Scientist: The target is endoribonuclease YbeY from Alcaligenaceae: MTRMIPVELDIQFAVSHPDLTSERITLWVQTAVSEATKAYTDAGLSAPYAQAQFTFRFCDTDEAKALNHQYRDKDYATNVLTFEYGIDATETVSSDIIICISVLEAEALEQKKAFLDHAAHLCIHGVLHALGYDHLDEDEAEEMEGLEIDILQHLAIANPYLG

The starting design is a 64-residue minibinder: QEGRLPPPFLADLSPEELIELFRERAEWAIERGMKSMPPSVFGERGEYSPEEDRRAWERFLASR

This is the structural model for those sequences.
Amino acid sequence: MTRMIPVELDIQFAVSHPDLTSERITLWVQTAVSEATKAYTDAGLSAPYAQAQFTFRFCDTDEAKALNHQYRDKDYATNVLTFEYGIDATETVSSDIIICISVLEAEALEQKKAFLDHAAHLCIHGVLHALGYDHLDEDEAEEMEGLEIDILQHLAIANPYLG
Amino acid sequence: QEGRLPPPFLADLSPEELIELFRERAEWAIERGMKSMPPSVFGERGEYSPEEDRRAWERFLASR
């Protein structure tokens, strides 16, 4: 039986988009956590966390560029910056996830994807990183993409890796 | 509580204030032996170098 992992979610809009609502983001995050936790138990493993705490901040290009410059020495606004803090002594996994809306809009247009489909994919990707999925190992990167596809399909969003 | 990272108050902060807030949160985690990874990005095209990101992050944390 799949048990829901409690998720504390704080969503802050420095910039908003009319179709990008807290309700949608909450659904995406909860689905990602549920499916990721199920993947552990399906593999005969125990998830290393008992609860999750995420902050999502949606921002403009000035903020995204300033943060990316300071943290990564890159002189452009990137799509997302995900701060992974790991699992604390209360078995809480935590992360801060900073997303630049206008970069997402530009990427979605470029890739011929609906904005919400692309935004969901980014949010899910950030959540999986926060939960401990790692893409430094080739096998785990392939597993992470497979899980992303499964989560998106539960949300009626097409496989983003086709094409 | 002393075992959990409190949620950040990010509203109305300047980019400079945000930069320092995330330094403080990273330092909090480091002091407790938790994860200290450079912030990650999604699907970046062209040259992505984890080594460059790690070095930039280390320089940032050392700059205080």

Where does it sit?

Colleague: Across target strands bearing Q53, R57, F83, Y85 and D96, and against helices bearing L67, Y71, R72, H121 and H125. The binder uses two helices and two long loops. Every structure and outcome here is computed, with no assay behind it.

Scientist: Binder P7, in the first loop, grazes target D10 and Q53. Is P7->M predicted to be good or bad for binding?

Colleague: Bad. Methionine packs on target Q53, but neighbouring binder P8 loses its hold on target Q12 and T55. Proline's rigidity may help keep this loop in register.

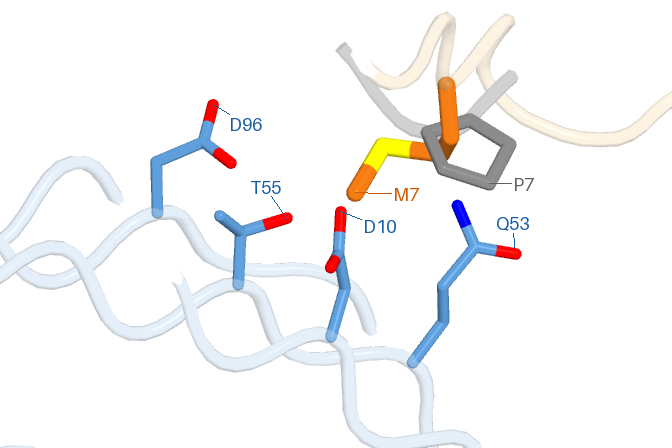
P7->M beside target D10, Q53 and T55, with the old side chain gray, the new one orange and target residues blue. In every panel, a dashed line is a polar contact in that particular model; the description keeps to bonds found in a majority of the models.

Scientist: Binder M37, in the middle loop, has no steady target contact. Might the M37->N variant be expected to bind more poorly?

Colleague: No; it should bind better, and it becomes the current lead. Asparagine only brushes target E84, so the contacts explain little. A small polar group may suit that acidic neighbour better.

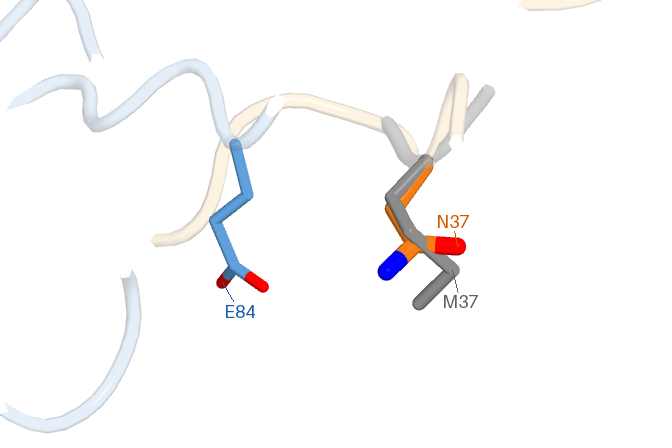
M37->N beside target E84.

Scientist: Binder R4, in the first loop, forms a salt bridge with target E8. What is the predicted verdict on R4->N: tighter, looser or the same?

Colleague: Looser. Asparagine merely skims target D88 and T90. Short and neutral, it cannot replace the charge pair, which probably helps tether this end of the binder.

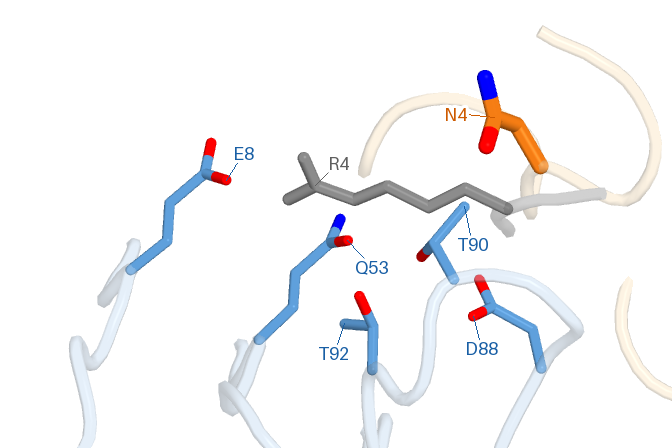
R4->N with target E8, D88 and T90.

Scientist: Binder A56, in the second helix, rests against target R72. With A56->K, would the modelled complex be more or less stable?

Colleague: Less stable. Lysine hydrogen-bonds to the target R72 backbone and touches D73, but the salt bridges from binder E52 to target K74 and binder R59 to target D73 disappear. It seems to disrupt a useful arrangement of charges.

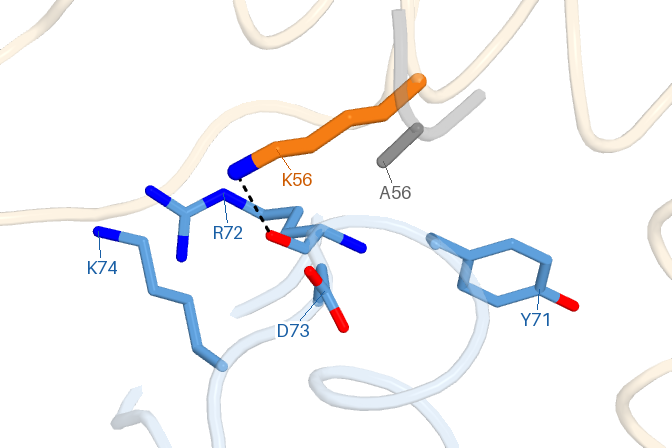
A56->K with target R72, D73 and K74.

Scientist: Next is G3->L/P39->E, both in loops. Binder G3 lies loosely by target D88, A89 and T90, while binder P39 packs on target Y71, L81 and F83. Does the pair favour or disfavour binding?

Colleague: It is predicted to disfavour binding strongly. Leucine just grazes target D88. Glutamate gives up proline's packing and takes over the backbone bond to target T82 from binder S40. A charge by that hydrophobic patch is a plausible cost, though neither swap is tested alone.

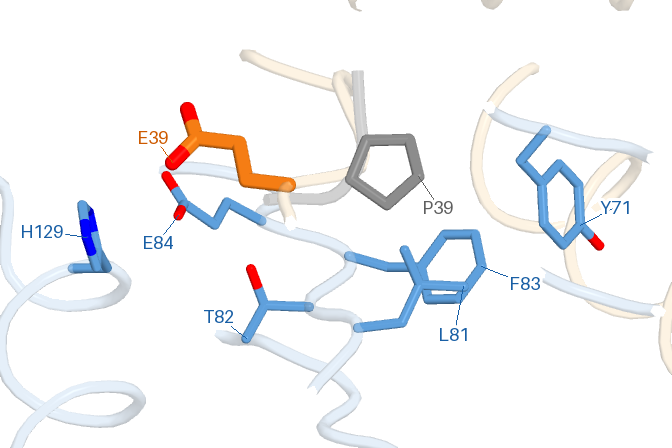
P39->E with target Y71, L81, T82 and F83.

Scientist: Binder L18, in the first helix, lies against target R57 and E63. Good or bad for binding: L18->Q?

Colleague: Very bad, by prediction. The binder gets no reliable placement, so there are no new contacts to describe. Although those target residues are charged, leucine may be covering their nonpolar stems, which glutamine would do less well.

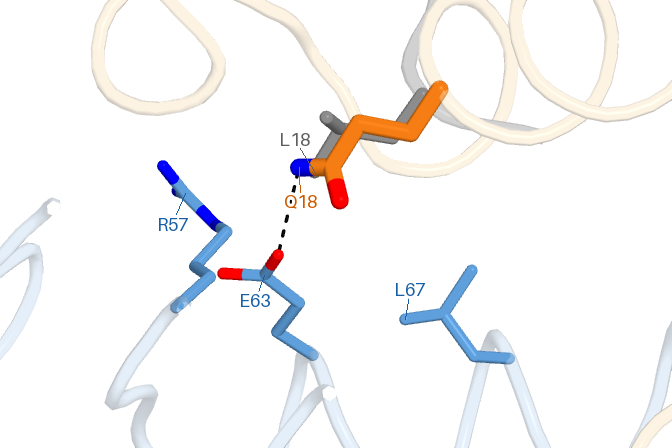
L18->Q with target R57, E63 and L67.

Scientist: In the first helix, binder R25 packs on target Y85 and pairs with D96. In the middle loop, binder F42 touches target H121, L122 and H125, and its backbone bonds to N79. Should R25->K/F42->Y bind more poorly?

Colleague: Yes, poorer binding is expected. Both new residues keep those contacts, and tyrosine adds a hydrogen bond to target H121. Some packing in the binder's first loop is lost, but the contacts don't clearly account for the decline.

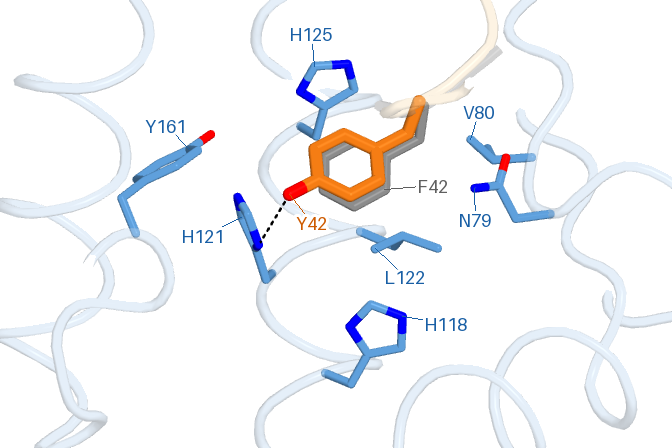
F42->Y with target N79, H121, L122 and H125.

Scientist: Binder S40, in the middle loop, shares a backbone bond with target T82, and binder D53, in the second helix, forms a salt bridge with target R72. Tighter or looser with S40->V/D53->Y?

Colleague: Much looser, in the prediction. Valine keeps the backbone bond and touches target H129, while tyrosine hardly reaches target R72. The missing salt bridge is a likely contributor, but valine could share the blame.

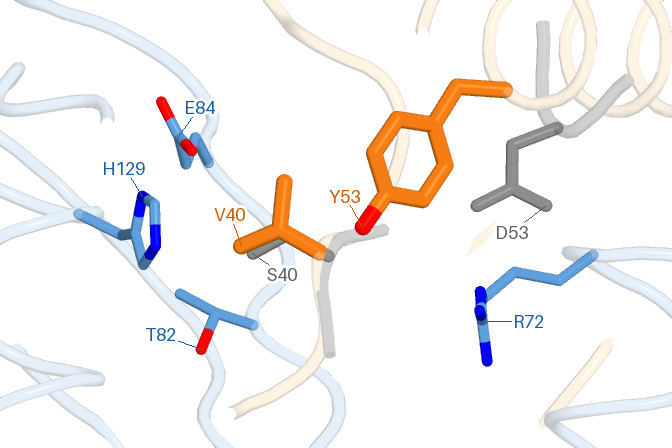
S40->V/D53->Y with target R72, T82 and H129.

Scientist: Binder K35, in the middle loop, touches target Y85 and G86, with a backbone bond to Y85. Binder W57, in the second helix, packs on target Y71 and F83. Would K35->S/W57->F make the complex more or less stable?

Colleague: More stable, as modelled, so both carry forward. Serine hydrogen-bonds to the target E84 backbone and still touches Y85; phenylalanine keeps only target Y71. Binder F22 also gains target L67. Smaller side chains may let the surfaces settle together, but neither swap can be credited alone.

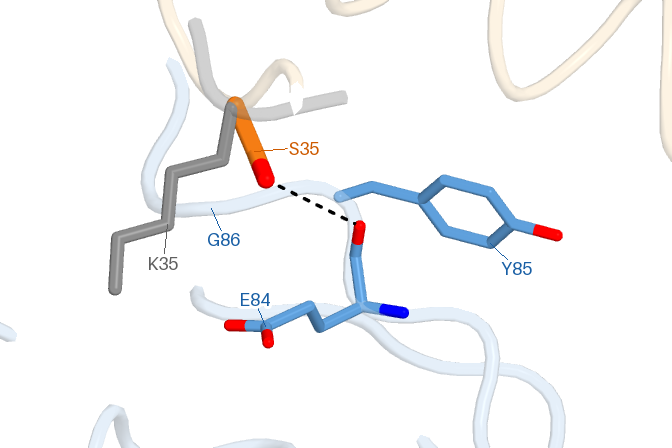
K35->S with target E84, Y85 and G86.

Scientist: Binder L10, in the first loop, packs on target Q12 and R57 and bonds to R57 through its backbone. Binder L18 still touches target R57 and E63. How does L10->Y/L18->F affect binding?

Colleague: It is expected to disfavour binding heavily. Tyrosine moves to target D10, and phenylalanine to target L67 and I98, so both leave R57. The rings may be too bulky for the places the leucines fill.

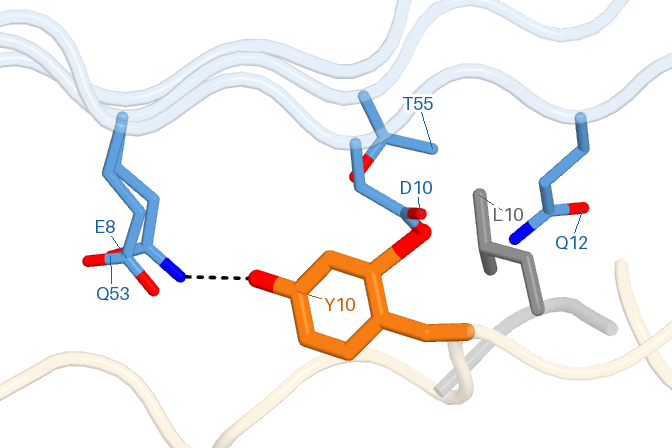
L10->Y near target D10, Q12 and T55, with the old binder laid onto the new pose.

Scientist: Binder P50, early in the second helix, touches target L136. Is P50->V good or bad?

Colleague: Very bad for predicted binding. Valine finds no lasting contact, the binder shifts, and binder N37 and S40 lose their contacts with target E84 and H129, respectively. Proline suits the start of a helix and may help position the preceding loop.

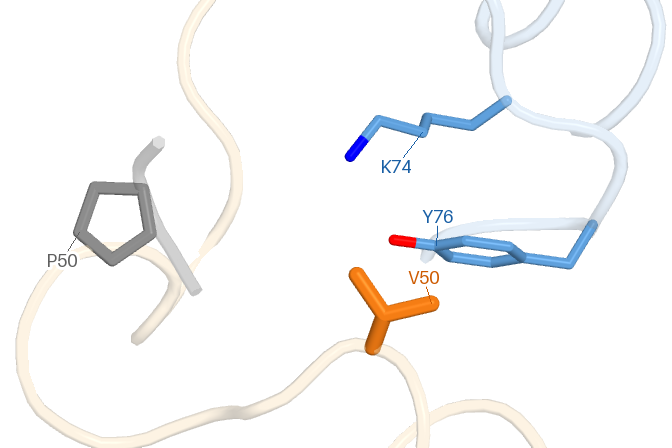
P50->V with target K74 and Y76, with the old binder laid onto the new pose.

Scientist: Binder A26, in the first helix, scarcely reaches target Y85. Might A26->Y be expected to weaken binding?

Colleague: No; it should strengthen it, and this variant becomes the current lead. Tyrosine packs on target Y71, F83 and Y85 and hydrogen-bonds to the E84 backbone, which binder S35 releases. It appears to fill a gap among aromatic rings while giving its hydroxyl a partner.

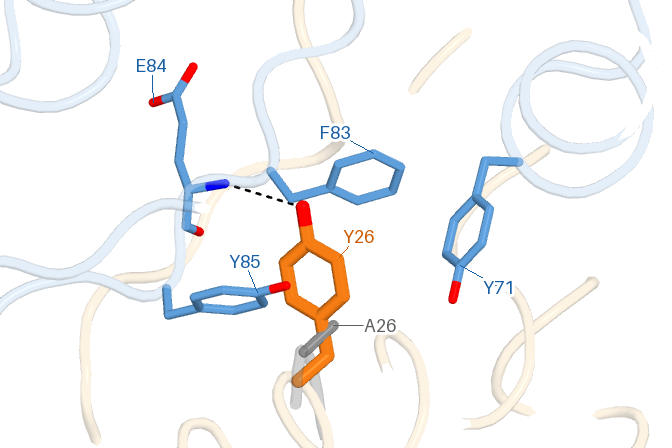
A26->Y with target Y71, F83, E84 and Y85.

Scientist: One turn back along that helix, binder F22 contacts target L67, Y71, F83, D96 and I98. What's the verdict on F22->L?

Colleague: Looser binding is predicted. Leucine keeps target Y71, F83 and D96 but misses L67 and I98. It is hydrophobic, yet probably too small to span this pocket.

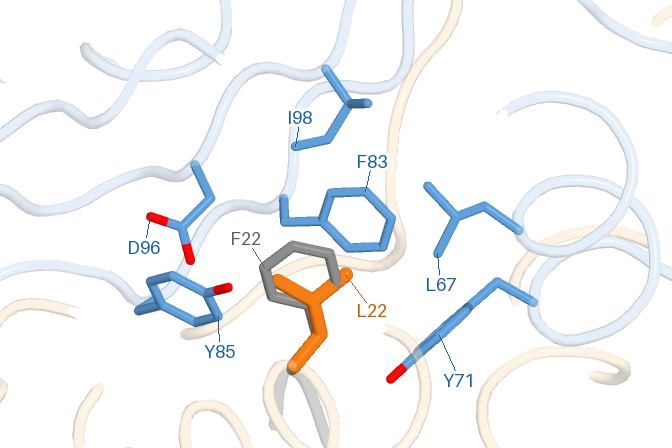
F22->L with target L67, Y71, F83, D96 and I98.

Scientist: And with F22->N, replacing the same ring in the same pocket, is the complex more or less stable?

Colleague: Far less stable, by prediction, with no trustworthy binding arrangement. Asparagine is both small and polar. Together with leucine, it suggests that size and hydrophobic character each matter here.

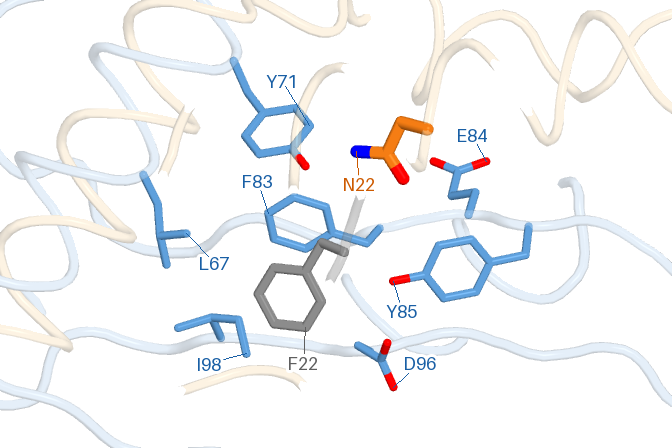
F22->N with target L67, Y71, F83 and I98, with the variant laid onto the earlier design's pose.

Scientist: Binder R25 still meets target Y85 and D96, and binder F42 now touches target N79, H118, H121, L122 and H125. Does R25->N/F42->Y favour binding?

Colleague: It is predicted to disfavour it. Asparagine hydrogen-bonds to target Y85 and D96 but forms no salt bridge, and tyrosine misses target H118. Charge loss cannot explain both variants at these positions, since lysine keeps the bridge. Their shared tyrosine could be responsible, as could losing arginine itself.

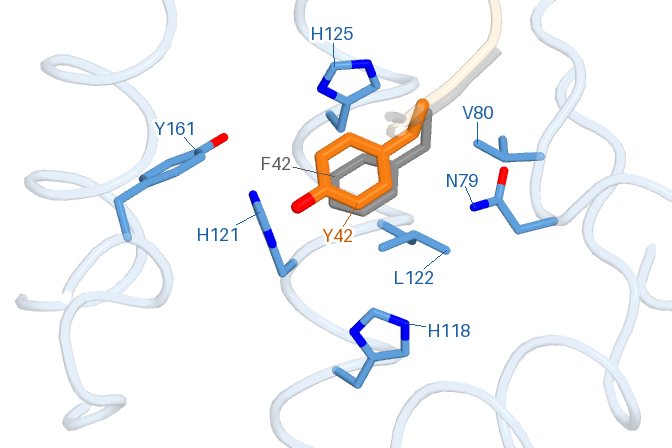
F42->Y with target N79, H118, H121, L122 and H125.

Scientist: Binder A29, in the first helix, packs on target Y85. Binder N37 now hydrogen-bonds to target E84, including backbone to backbone. Is A29->K/N37->Y good or bad?

Colleague: The prediction is very bad, and leaves the binder's position uncertain. Both swaps add bulk near the same target strand, so crowding is possible, but there are no dependable contacts to confirm it or separate the two.

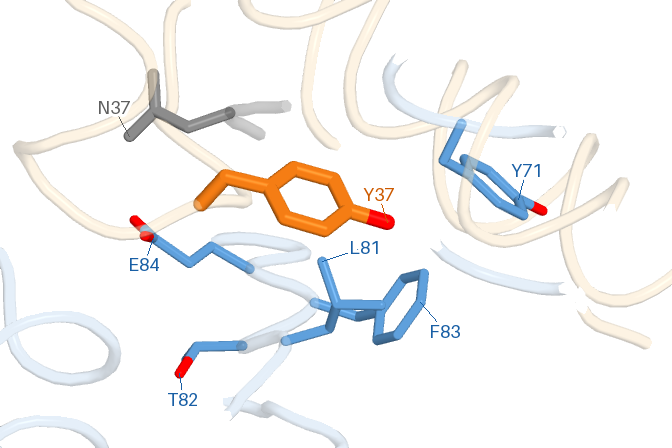
N37->Y with target T82, F83 and E84, with the variant laid onto the earlier design's pose.

Scientist: Binder I19, in the first helix, packs on target A66, L67 and Q70, and its backbone bonds to Y71. Might I19->Y bind more poorly?

Colleague: Yes, much poorer binding is expected. Tyrosine only grazes target L67, the binder moves, and even the distant salt bridge from binder R4 to target E8 breaks. The ring probably cannot fit where the two helices meet.

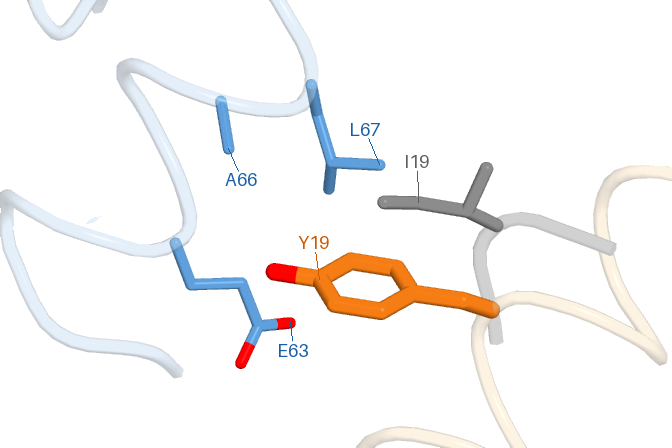
I19->Y with target E63, A66 and L67, with the old binder laid onto the new pose.

Scientist: Which design is best overall?

Colleague: The one carrying M37->N/K35->S/W57->F/A26->Y. It is predicted to bind far better than the start, with a confidently modelled interface.

Its sequence is: QEGRLPPPFLADLSPEELIELFRERYEWAIERGMSSNPPSVFGERGEYSPEEDRRAFERFLASR

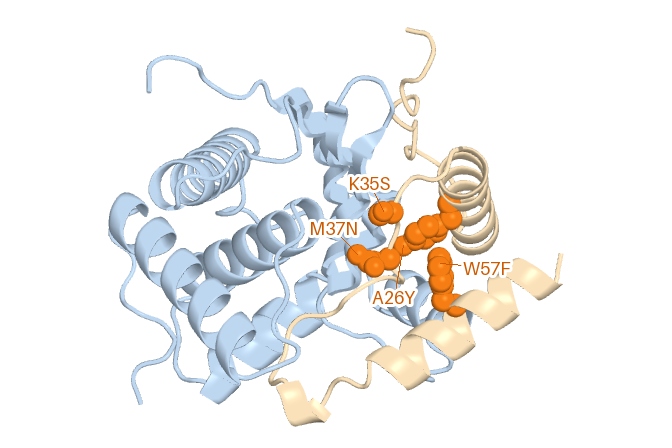
The whole final complex, with the target pale blue, the binder pale orange and side chains that differ from the start as orange spheres.

Scientist: So what does this target want from a binder?

Colleague: The predictions favour aromatic packing on the target patch around Y71, F83 and Y85, from binder F22 and Y26, with compact hydrophobic side chains at binder L18 and I19 alongside. They favour a positive residue at binder position 4 facing target E8, prolines at binder 7 and 50, a small residue at binder 56, and asparagine at binder 37 beside target E84.

Paired swaps give weaker support for keeping binder L10, R25, A29, P39, F42 and D53, and for adopting S35 with F57. The changes to avoid are polar residues at binder 18 or 22, a smaller side chain at 22, a large ring at 19, and a lysine that disturbs the salt bridges to target D73 and K74. Added bulk appears to help where there is a gap to fill, as at binder 26.